Side-chain preferences of an antibody Fv against a DNA polymerase beta subunit

The starting design is an antibody Fv of 239 residues, modelled against the DNA polymerase beta subunit of Thioalkalivibrio nitratireducens, where it sits across a helix and the neighbouring strand.

Target sequence, possibly one domain of the protein: MRNASTIDPHTRSALAAFEPLVRKRYGAHFAGMVLFGSRARGDHRPDSDADVAIFIDATDDPIREQMDIAEDAYQVFLDTGVLIQPWVFTGRPDAPCASPAEGLLNAVEEEGLLF

Starting design: VH: QVQLPESGPRLVKPSETLSLTCSVSGESINKPLDVWTWIRQHPGKGLEWIGNILVNGLRSYSPSLKTRLTISIDTSKNQFYLRLNSATAADTAVYYCARMIPVRGPGGHLGLAMDVWGQGTTVTVSS VL: DIVMTQSPLSLPVTPGEPASISCRSSQSLEYRGRDYTVDWYLQKPGQSPQLLIYLGSNRASGVPDRFSGSGSGTYFTLKISRVEAEDVGVYYCMQTVHYPDTFGQGTKVEIK

Predicted starting complex, target first:
């Protein structure tokens, strides 16, 4: 994964607002967050979504967890103007569990910035 | 416009696997917050939720079916699937696929609602 | 599991008159400090279900304003201000707040 210092200030502000919400929600089950997509590559438009992969170790209600994270992302949008597009995976950023979304996990590996 | 035709065998023998396909047209299935859903309706009865899948592979299954149930998704084919092992006559029903989307009420709270349904396919489990 | 109980189960109506369907949940639809509500679906004869009301009171696209939803806590209501012949079918409430997702048993609305 690439160096987080390449993230622009607007994206960094949104991620800084988002990370504490996600960490509070998952506590010890939180395994990491990775920015990927155009804002990680640096070729985004001002209105581009910020794609964020969120890794947790397990969940009993994965659909509700995804919706809870989407509410956190919406609050960040209201506060910062940057819309975060969350993607939940199990495992760790360096050892993700198998997923039918392997193309997304490949993008996370190739473009991802840990923060 | 989004359409969700269901397909698969209409007659399944007891103990065999009930397998259905939902083909999504008019939109990509590859969206992070859309929830792809199976529902069934027994003859003369109400609706029963079977389970959900997100494109990232996270799944939620009805507790009464979860030991026999697999829901899977293939984004390259824009399809998702239902497999129910060890079928019995009690599995005879009309099976629907549906899209659940995030919806917002006053105050910005997110919920889920099934805004698009397939036409349904009847599966009979019989000798 | 949350049990969703609808009343009445059968509702014969006269066109032009109002109709009301209730839905009661076995526990509050509160989740992490937020009050959630039910969604309402209509299954017309021979058709797939269709969304009528989401998040308790919001009409889905194309749904006439004679349909309204309300309620909170454990008690939810769908009202039809003036029933029309096209409104016949089975109405279902649904909650998606607490796993597993559950439907009410349905209310069959028919012209008497």
């Amino acid at each position: 994964m690439r160096n987080a210092s390449t993230i622009d200030p607007h994206t960094r502000s949104a991620l800084a607002a988002f990370e504490p919400l996600v960490r509070k929600r998952y506590g010890a089950h939180f395994a990491g967050m990775v920015l990927f997509g155009s804002r990680a590559r640096g070729d985004h438009r001002p209105d581009s979504d910020a794609d964020v992969a969120i890794f947790i170790d397990a969940t009993d209600d994965p659909i509700r967890e995804q919706m809870d994270i989407a509410e956190d992302a919406y609050q960040v949008f209201l506060d910062t103007g940057v819309l975060i597009q969350p993607w939940v995976f199990t495992g760790r950023p360096d050892a993700p569990c198998a997923s039918p979304a392997e193309g997304l996990l490949n993008a996370v590996e190739e473009e991802g910035l840990l923060f | 416009q989004v359409q969700l035709p269901e397909s698969g065998p209409r007659l399944v023998k007891p103990s065999e696997t009930l397998s259905l396909t939902c083909s999504v047209s008019g939109e990509s299935i590859n969206k992070p917050l859309d929830v792809w859903t199976w529902i069934r309706q027994h003859p003369g009865k109400g609706l029963e939720w079977i389970g959900n899948i997100l494109v990232n592979g996270l799944r939620s299954y009805s507790p009464s079916l979860k030991t026999r149930l697999t829901i899977s998704i293939d984004t390259s084919k824009n399809q998702f699937y239902l497999r129910l092992n060890s079928a019995t006559a009690a599995d005879t029903a009309v099976y629907y696929c549906a899209r659940m989307i995030p919806v917002r009420g006053p105050g910005g709270h997110l919920g889920l609602a099934m805004d698009v349904w397939g036409q349904g396919t009847t599966v009979t489990v019989s000798s | 599991d949350i049990v969703m109980t609808q009343s009445p189960l059968s509702l014969p109506v006269t066109p032009g008159e109002p109709a009301s369907i209730s839905c009661r949940s076995s526990q509050s639809l509160e989740y992490r400090g937020r009050d959630y509500t039910v969604d309402w679906y209509l299954q017309k004869p021979g058709q797939s279900p269709q969304l009528l009301i989401y998040l308790g009171s919001n009409r889905a696209s194309g749904v006439p304003d004679r349909f309204s939803g309300s309620g909170s806590g454990t008690y939810f209501t769908l009202k039809i201000s003036r029933v029309e012949a096209e409104d016949v079918g089975v109405y279902y409430c649904m909650q998606t707040v607490h796993y597993p997702d559950t439907f009410g048993q349905g209310t069959k609305v028919e012209i008497k």

Binder residues carry the prefix VH or VL, and residues without one belong to the target. Numbering is sequential along each chain and follows no antibody scheme. CDR-H1 and CDR-H2 cover I63 and Q66 on the helix and reach the strand around W87, while CDR-H3 lies over M67, A70 and Y74. CDR-L1 faces the acidic D68 and E71. All structures and outcomes here come from computational prediction, and none has been measured.

The first trial makes VH G111->L in CDR-H3, where the glycine only grazes M67. The mutant should, by prediction, bind the target more avidly than the starting design. The leucine itself merely brushes R64, but its neighbour VH L110 gains a backbone hydrogen bond to that residue. Replacing a flexible glycine may therefore help by settling the loop. This variant becomes the running best.

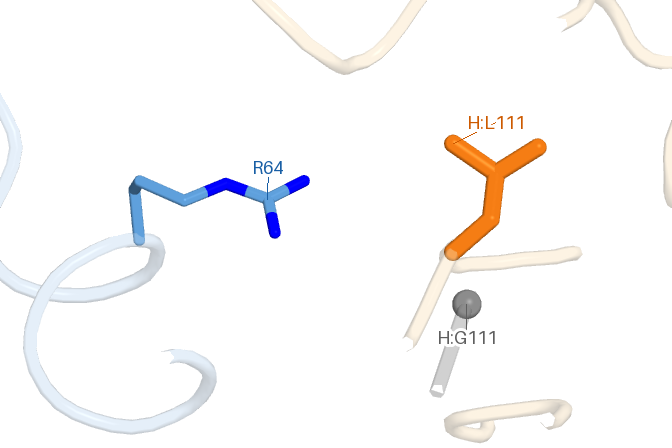
VH G111->L is shown beside R64, with the old side chain gray, the new one orange and target residues blue. In every panel, a dashed line is a polar contact in that particular model; the text goes by what most predictions agree on, which may be fewer bonds.

The second trial combines VH G57->S, VH R104->D and VL Y31->F. The glycine lightly touches S99 and P100, the arginine rests on Y74, and the tyrosine lies against R64 and D68, hydrogen bonding to the latter. If the binder is edited in this way, it is expected to bind less strongly. The serine meets P100 and A101, but the aspartate leaves Y74, the phenylalanine keeps only R64, and VH N56 loses its hydrogen bonds to V88 and S99. Any of these losses could be responsible, and the set is dropped.

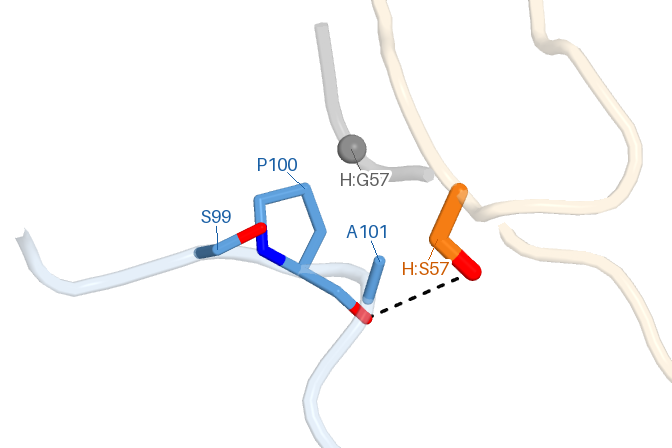
VH G57->S is shown with S99, P100 and A101.

The third trial makes VH L54->N, replacing a CDR-H2 leucine that lies against I63 and Q66. Should it be adopted, the target is predicted to be held about equally tightly. The asparagine only skims those residues, while other contacts appear along CDR-H2, including a hydrogen bond from VH S60 to D61. These may offset the lost packing. The running best is unchanged.

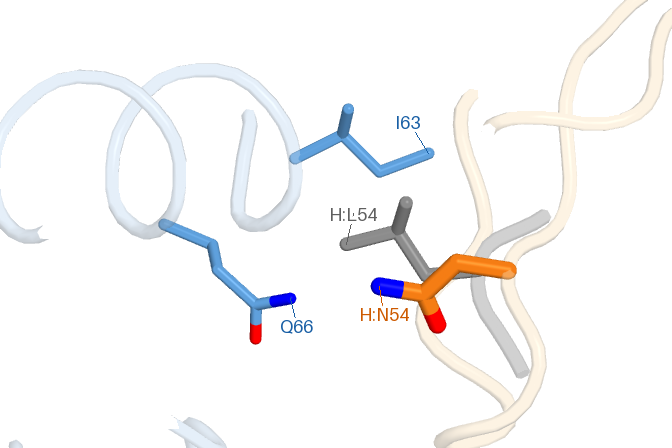
VH L54->N is shown with I63 and Q66.

The fourth trial pairs VH P32->N with VL Y31->R. The proline sits against Q85 and W87, and the tyrosine contacts R64 and hydrogen bonds to D68. Should both mutations be made, modelled recognition of the target improves. The asparagine has no lasting contact, and VH L33 shifts from the helix to W87. The arginine forms salt bridges with E65 and D68, which plausibly outweigh its closeness to the positive R64. Elsewhere, VH K66 gains a salt bridge with D60. Neither mutation can take sole credit, and both are carried forward.

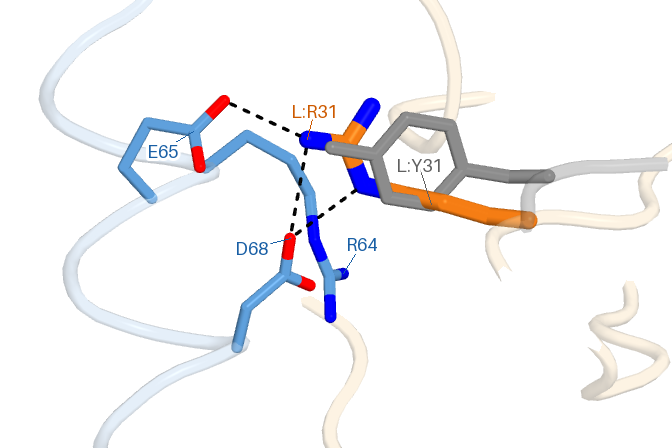
VL Y31->R is shown with R64, E65 and D68.

The fifth trial makes VH I53->T and VH R59->Y in CDR-H2, where the isoleucine grazes I63 and the arginine grazes D60 and P62. The pair leaves predicted affinity essentially unchanged. Both replacements remain in glancing contact, which suggests that these side chains contribute little. Neither is kept.

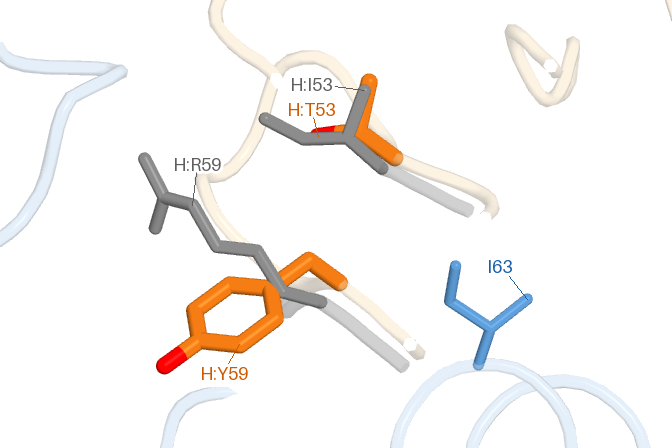
VH R59->Y and VH I53->T are shown with I63.

The sixth trial combines VH L54->G, VH L58->I and VL N58->K. The first leucine touches I63, the second touches P62 and V88, and the CDR-L2 asparagine has no stable contact. Once this variant is adopted, the binder is predicted to bind more tightly. The isoleucine adds I63 and Q66 to the leucine's partners, the glycine scarcely reaches I63, and the lysine stays off the target. VH L33 and VH V55 also gain contacts along the strand. Less bulk beside a branched hydrophobic side chain may let CDR-H2 seat more closely, though the effects are not separated. All three mutations enter the running best.

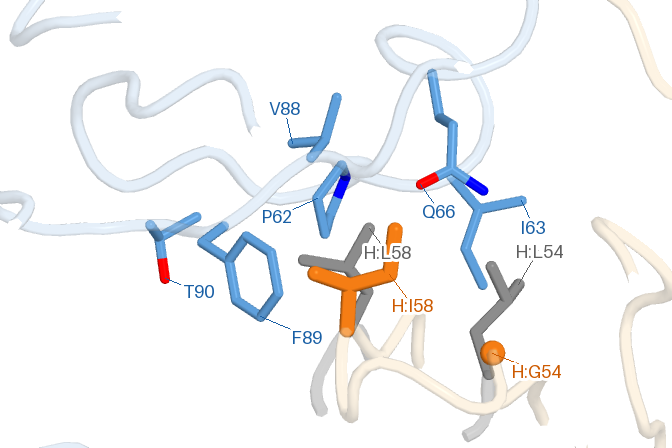
VH L58->I and VH L54->G are shown with P62, I63, Q66 and V88.

The seventh trial makes VH R104->N and VL R34->S, replacing one arginine that rests on Y74 and another that forms a salt bridge with E71. The mutant is expected to bind less avidly than the running best. Neither new residue keeps a steady contact, probably because both are too short to reach. The arginines stay.

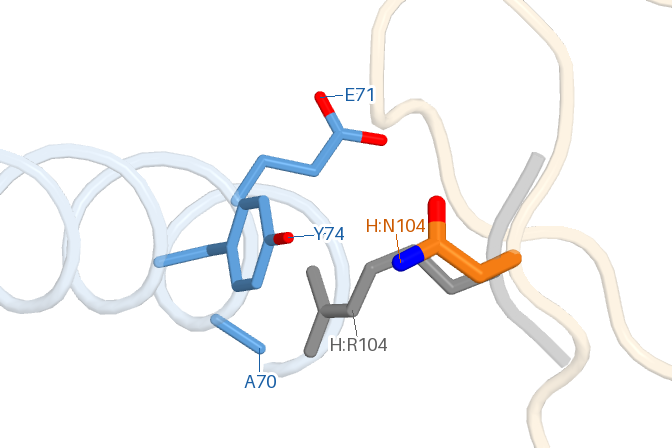
VH R104->N is shown with A70, E71 and Y74.

The eighth trial makes VH R59->I alone, at an arginine that now skims D60, P62, I63 and P100. With this mutation, the binder is predicted to bind about as strongly as before. The isoleucine is similarly peripheral, so positive charge seems unnecessary here. The mutation is not retained.

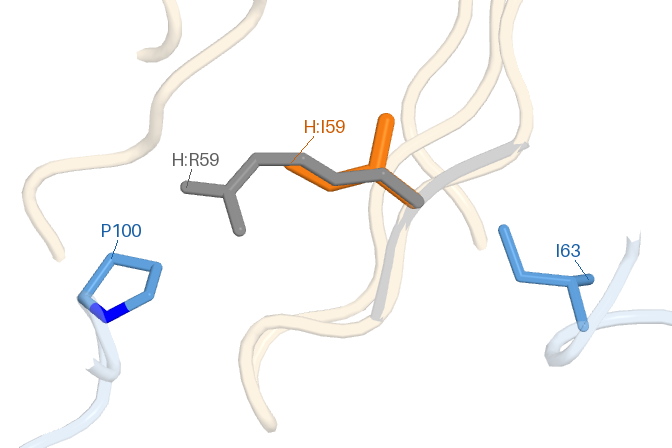
VH R59->I is shown with I63 and P100.

The ninth trial joins VH R59->Y, at that same peripheral site, with VL R34->T, at the arginine paired with E71. Should these be adopted, the target is expected to be held about equally tightly. The tyrosine makes only light contact, and the threonine loses the salt bridge. That bridge thus appears dispensable, which points to VH R104->N as the likelier cause of the seventh trial's decline, although the substitutions at VL R34 differ. The running best stands.

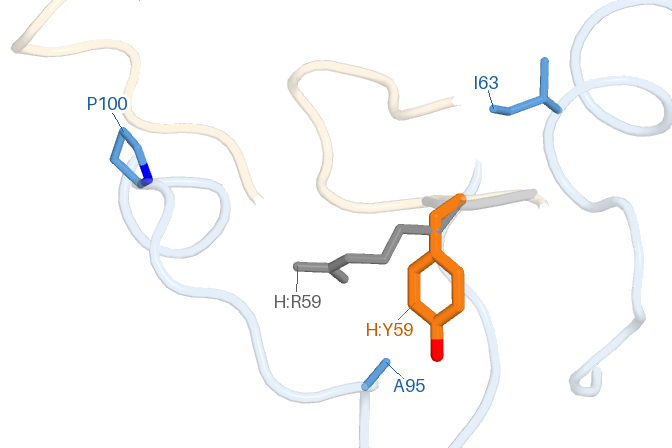
VH R59->Y is shown with I63, A95 and P100.

The tenth trial couples VH R59->Y with VH N52->L, replacing a CDR-H2 asparagine that lies against I63. Should both be made, predicted recognition deteriorates. The leucine still touches I63 and the tyrosine grazes P62, but VH S60 loses its packing against D61 and VH K66 its salt bridge with D60. Since VH R59->Y has appeared in two neutral variants, the leucine is the likelier cause, perhaps by displacing the loop. Both are discarded.

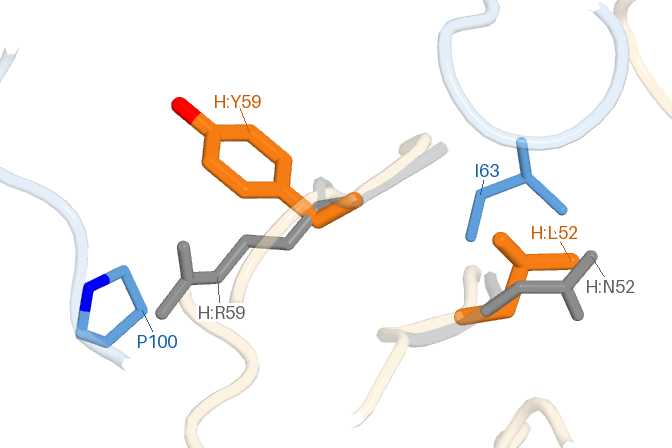
VH R59->Y and VH N52->L are shown with I63 and P100.

The eleventh trial makes VH G54->Y, VH R59->I and VH R104->M. The first two positions only brush the surface around I63, while the third rests on Y74. Together the mutations lower computed affinity. The methionine preserves the Y74 contact and the isoleucine stays marginal. The tyrosine reaches I63 and Q66, but VH N56 and VH I58 both lose their hold on Q66. The ring may crowd out its neighbours, although removing the charge of VH R104 could also matter. None is kept.

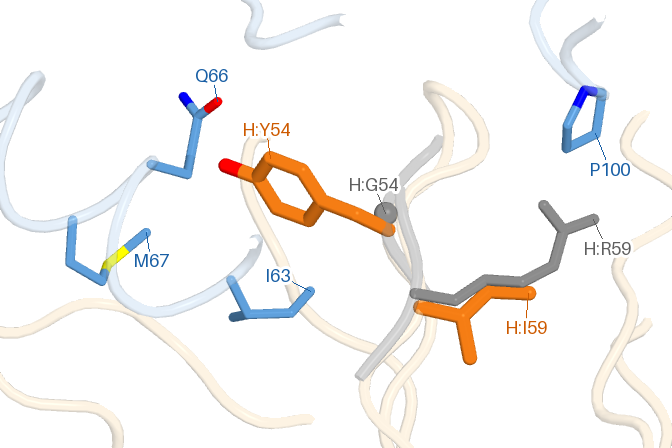
VH G54->Y and VH R59->I are shown with I63, Q66, M67 and P100.

The twelfth trial combines VH G108->K, VL R31->I and VL V97->S. The glycine skims E71 and Y74, the arginine bridges E65 and D68, and the valine grazes R64. Once these mutations are in place, the modelled binder holds the target more loosely. The lysine gains contacts with Y74 and L78 and a hydrogen bond to Q75, and the serine still grazes R64, but the isoleucine has no stable partner. The lost salt bridges probably cost more than the lysine supplies, and the variant is set aside.

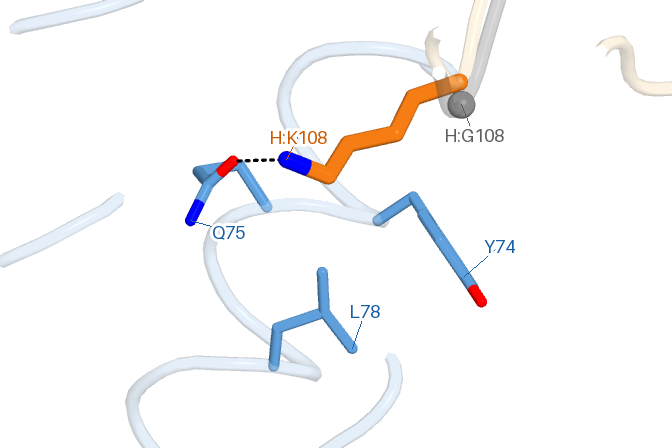
VH G108->K is shown with Y74, Q75 and L78.

The thirteenth trial makes VH I58->L, VH R59->K and VL R31->Y. The isoleucine spans P62, I63, Q66 and V88, the VH arginine is peripheral, and the VL arginine pairs with E65 and D68. This mutant is predicted to bind less avidly than the running best. The leucine loses I63, the lysine remains marginal, and the tyrosine offers a hydrogen bond to D68 in place of the salt bridges. Strand contacts from VH L33 and VH V55 also disappear. The two reversions to starting residues are the probable cause, in unknown proportion, and nothing is carried forward.

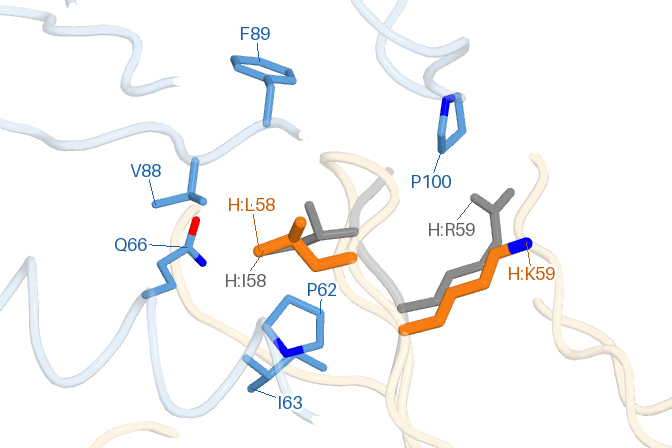
VH I58->L and VH R59->K are shown with P62, I63, Q66 and V88.

The fourteenth trial makes VH L110->D and VH L111->I. VH L110 lies against A70 and E71 and makes backbone hydrogen bonds to R64 and E71, while VH L111 brushes R64. If so edited, the binder is expected to bind far less strongly. Both new residues merely graze M67, and those hydrogen bonds are gone. An aspartate is probably ill suited to a site between nonpolar A70 and acidic E71, though the branched isoleucine may also disturb the backbone. Both leucines stay.

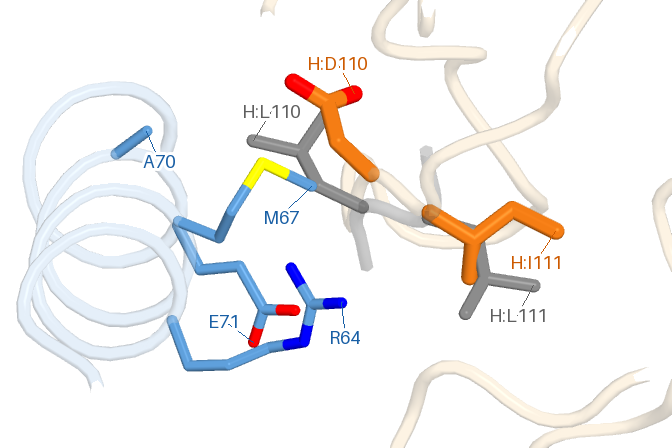
VH L110->D and VH L111->I are shown with R64, M67, A70 and E71.

The fifteenth trial makes VH L112->G, at a CDR-H3 leucine that rests against M67. Should it be adopted, the target is predicted to be held more weakly. The glycine hardly reaches M67, and although VH L110 picks up contact there, this apparently does not replace the lost hydrophobic packing. The leucine is retained.

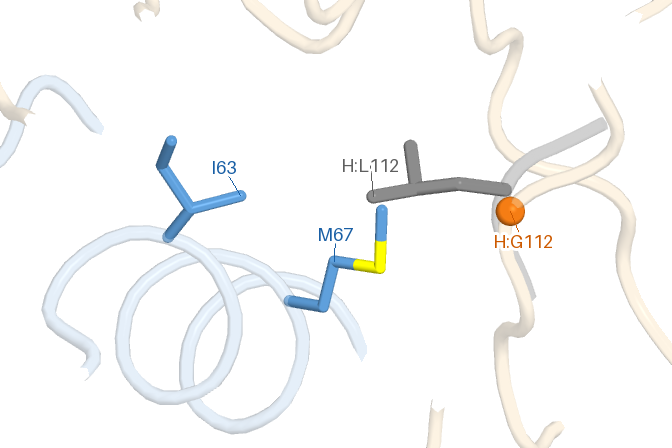
VH L112->G is shown with I63 and M67.

The best design overall comes from the sixth trial and carries VH P32->N, VH L54->G, VH L58->I, VH G111->L, VL Y31->R and VL N58->K. It is predicted to bind far better than the starting design, and its interface is modelled with confidence.

Final design: VH: QVQLPESGPRLVKPSETLSLTCSVSGESINKNLDVWTWIRQHPGKGLEWIGNIGVNGIRSYSPSLKTRLTISIDTSKNQFYLRLNSATAADTAVYYCARMIPVRGPGGHLLLAMDVWGQGTTVTVSS VL: DIVMTQSPLSLPVTPGEPASISCRSSQSLERRGRDYTVDWYLQKPGQSPQLLIYLGSKRASGVPDRFSGSGSGTYFTLKISRVEAEDVGVYYCMQTVHYPDTFGQGTKVEIK

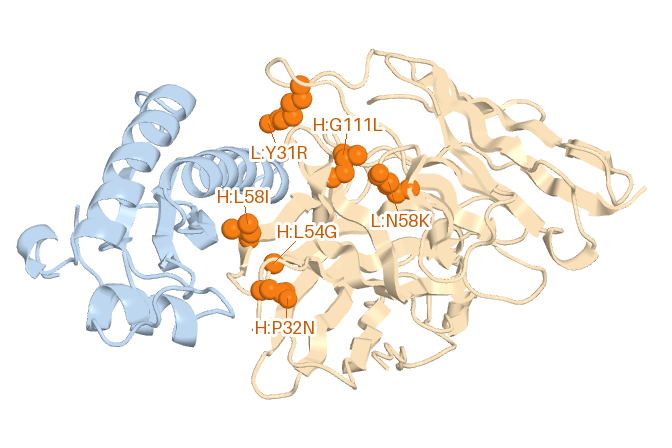
The final complex is shown with the target pale blue, the binder pale orange and the side chains that differ from the start as orange spheres.

Against this target, the predictions favor hydrophobic contact along the helix and strand, flanked by positive charge. The nonpolar contacts come from VH L110 at A70, VH L112 at M67, VH I58 between I63 and V88, and VH L33 and VH V55 at W87. VH N56 adds hydrogen bonds to Q66 and the V88 backbone, and leucine is preferred to glycine at VH 111. Arginine is favored at VL 31, where it joins VL R32 against E65 and D68, and probably at VH 104 over Y74. VH 59 tolerates varied side chains, and VL R34 appears replaceable.

The predictions argue against removing the side chain of VH L112. With less certainty, because the mutations come in groups, they also disfavor an uncharged residue at VL 31, leucine at VH 52 and a bulky ring at VH 54. The largest predicted loss comes from changing VH L110 and VH L111 together, with an acidic residue placed beside E71.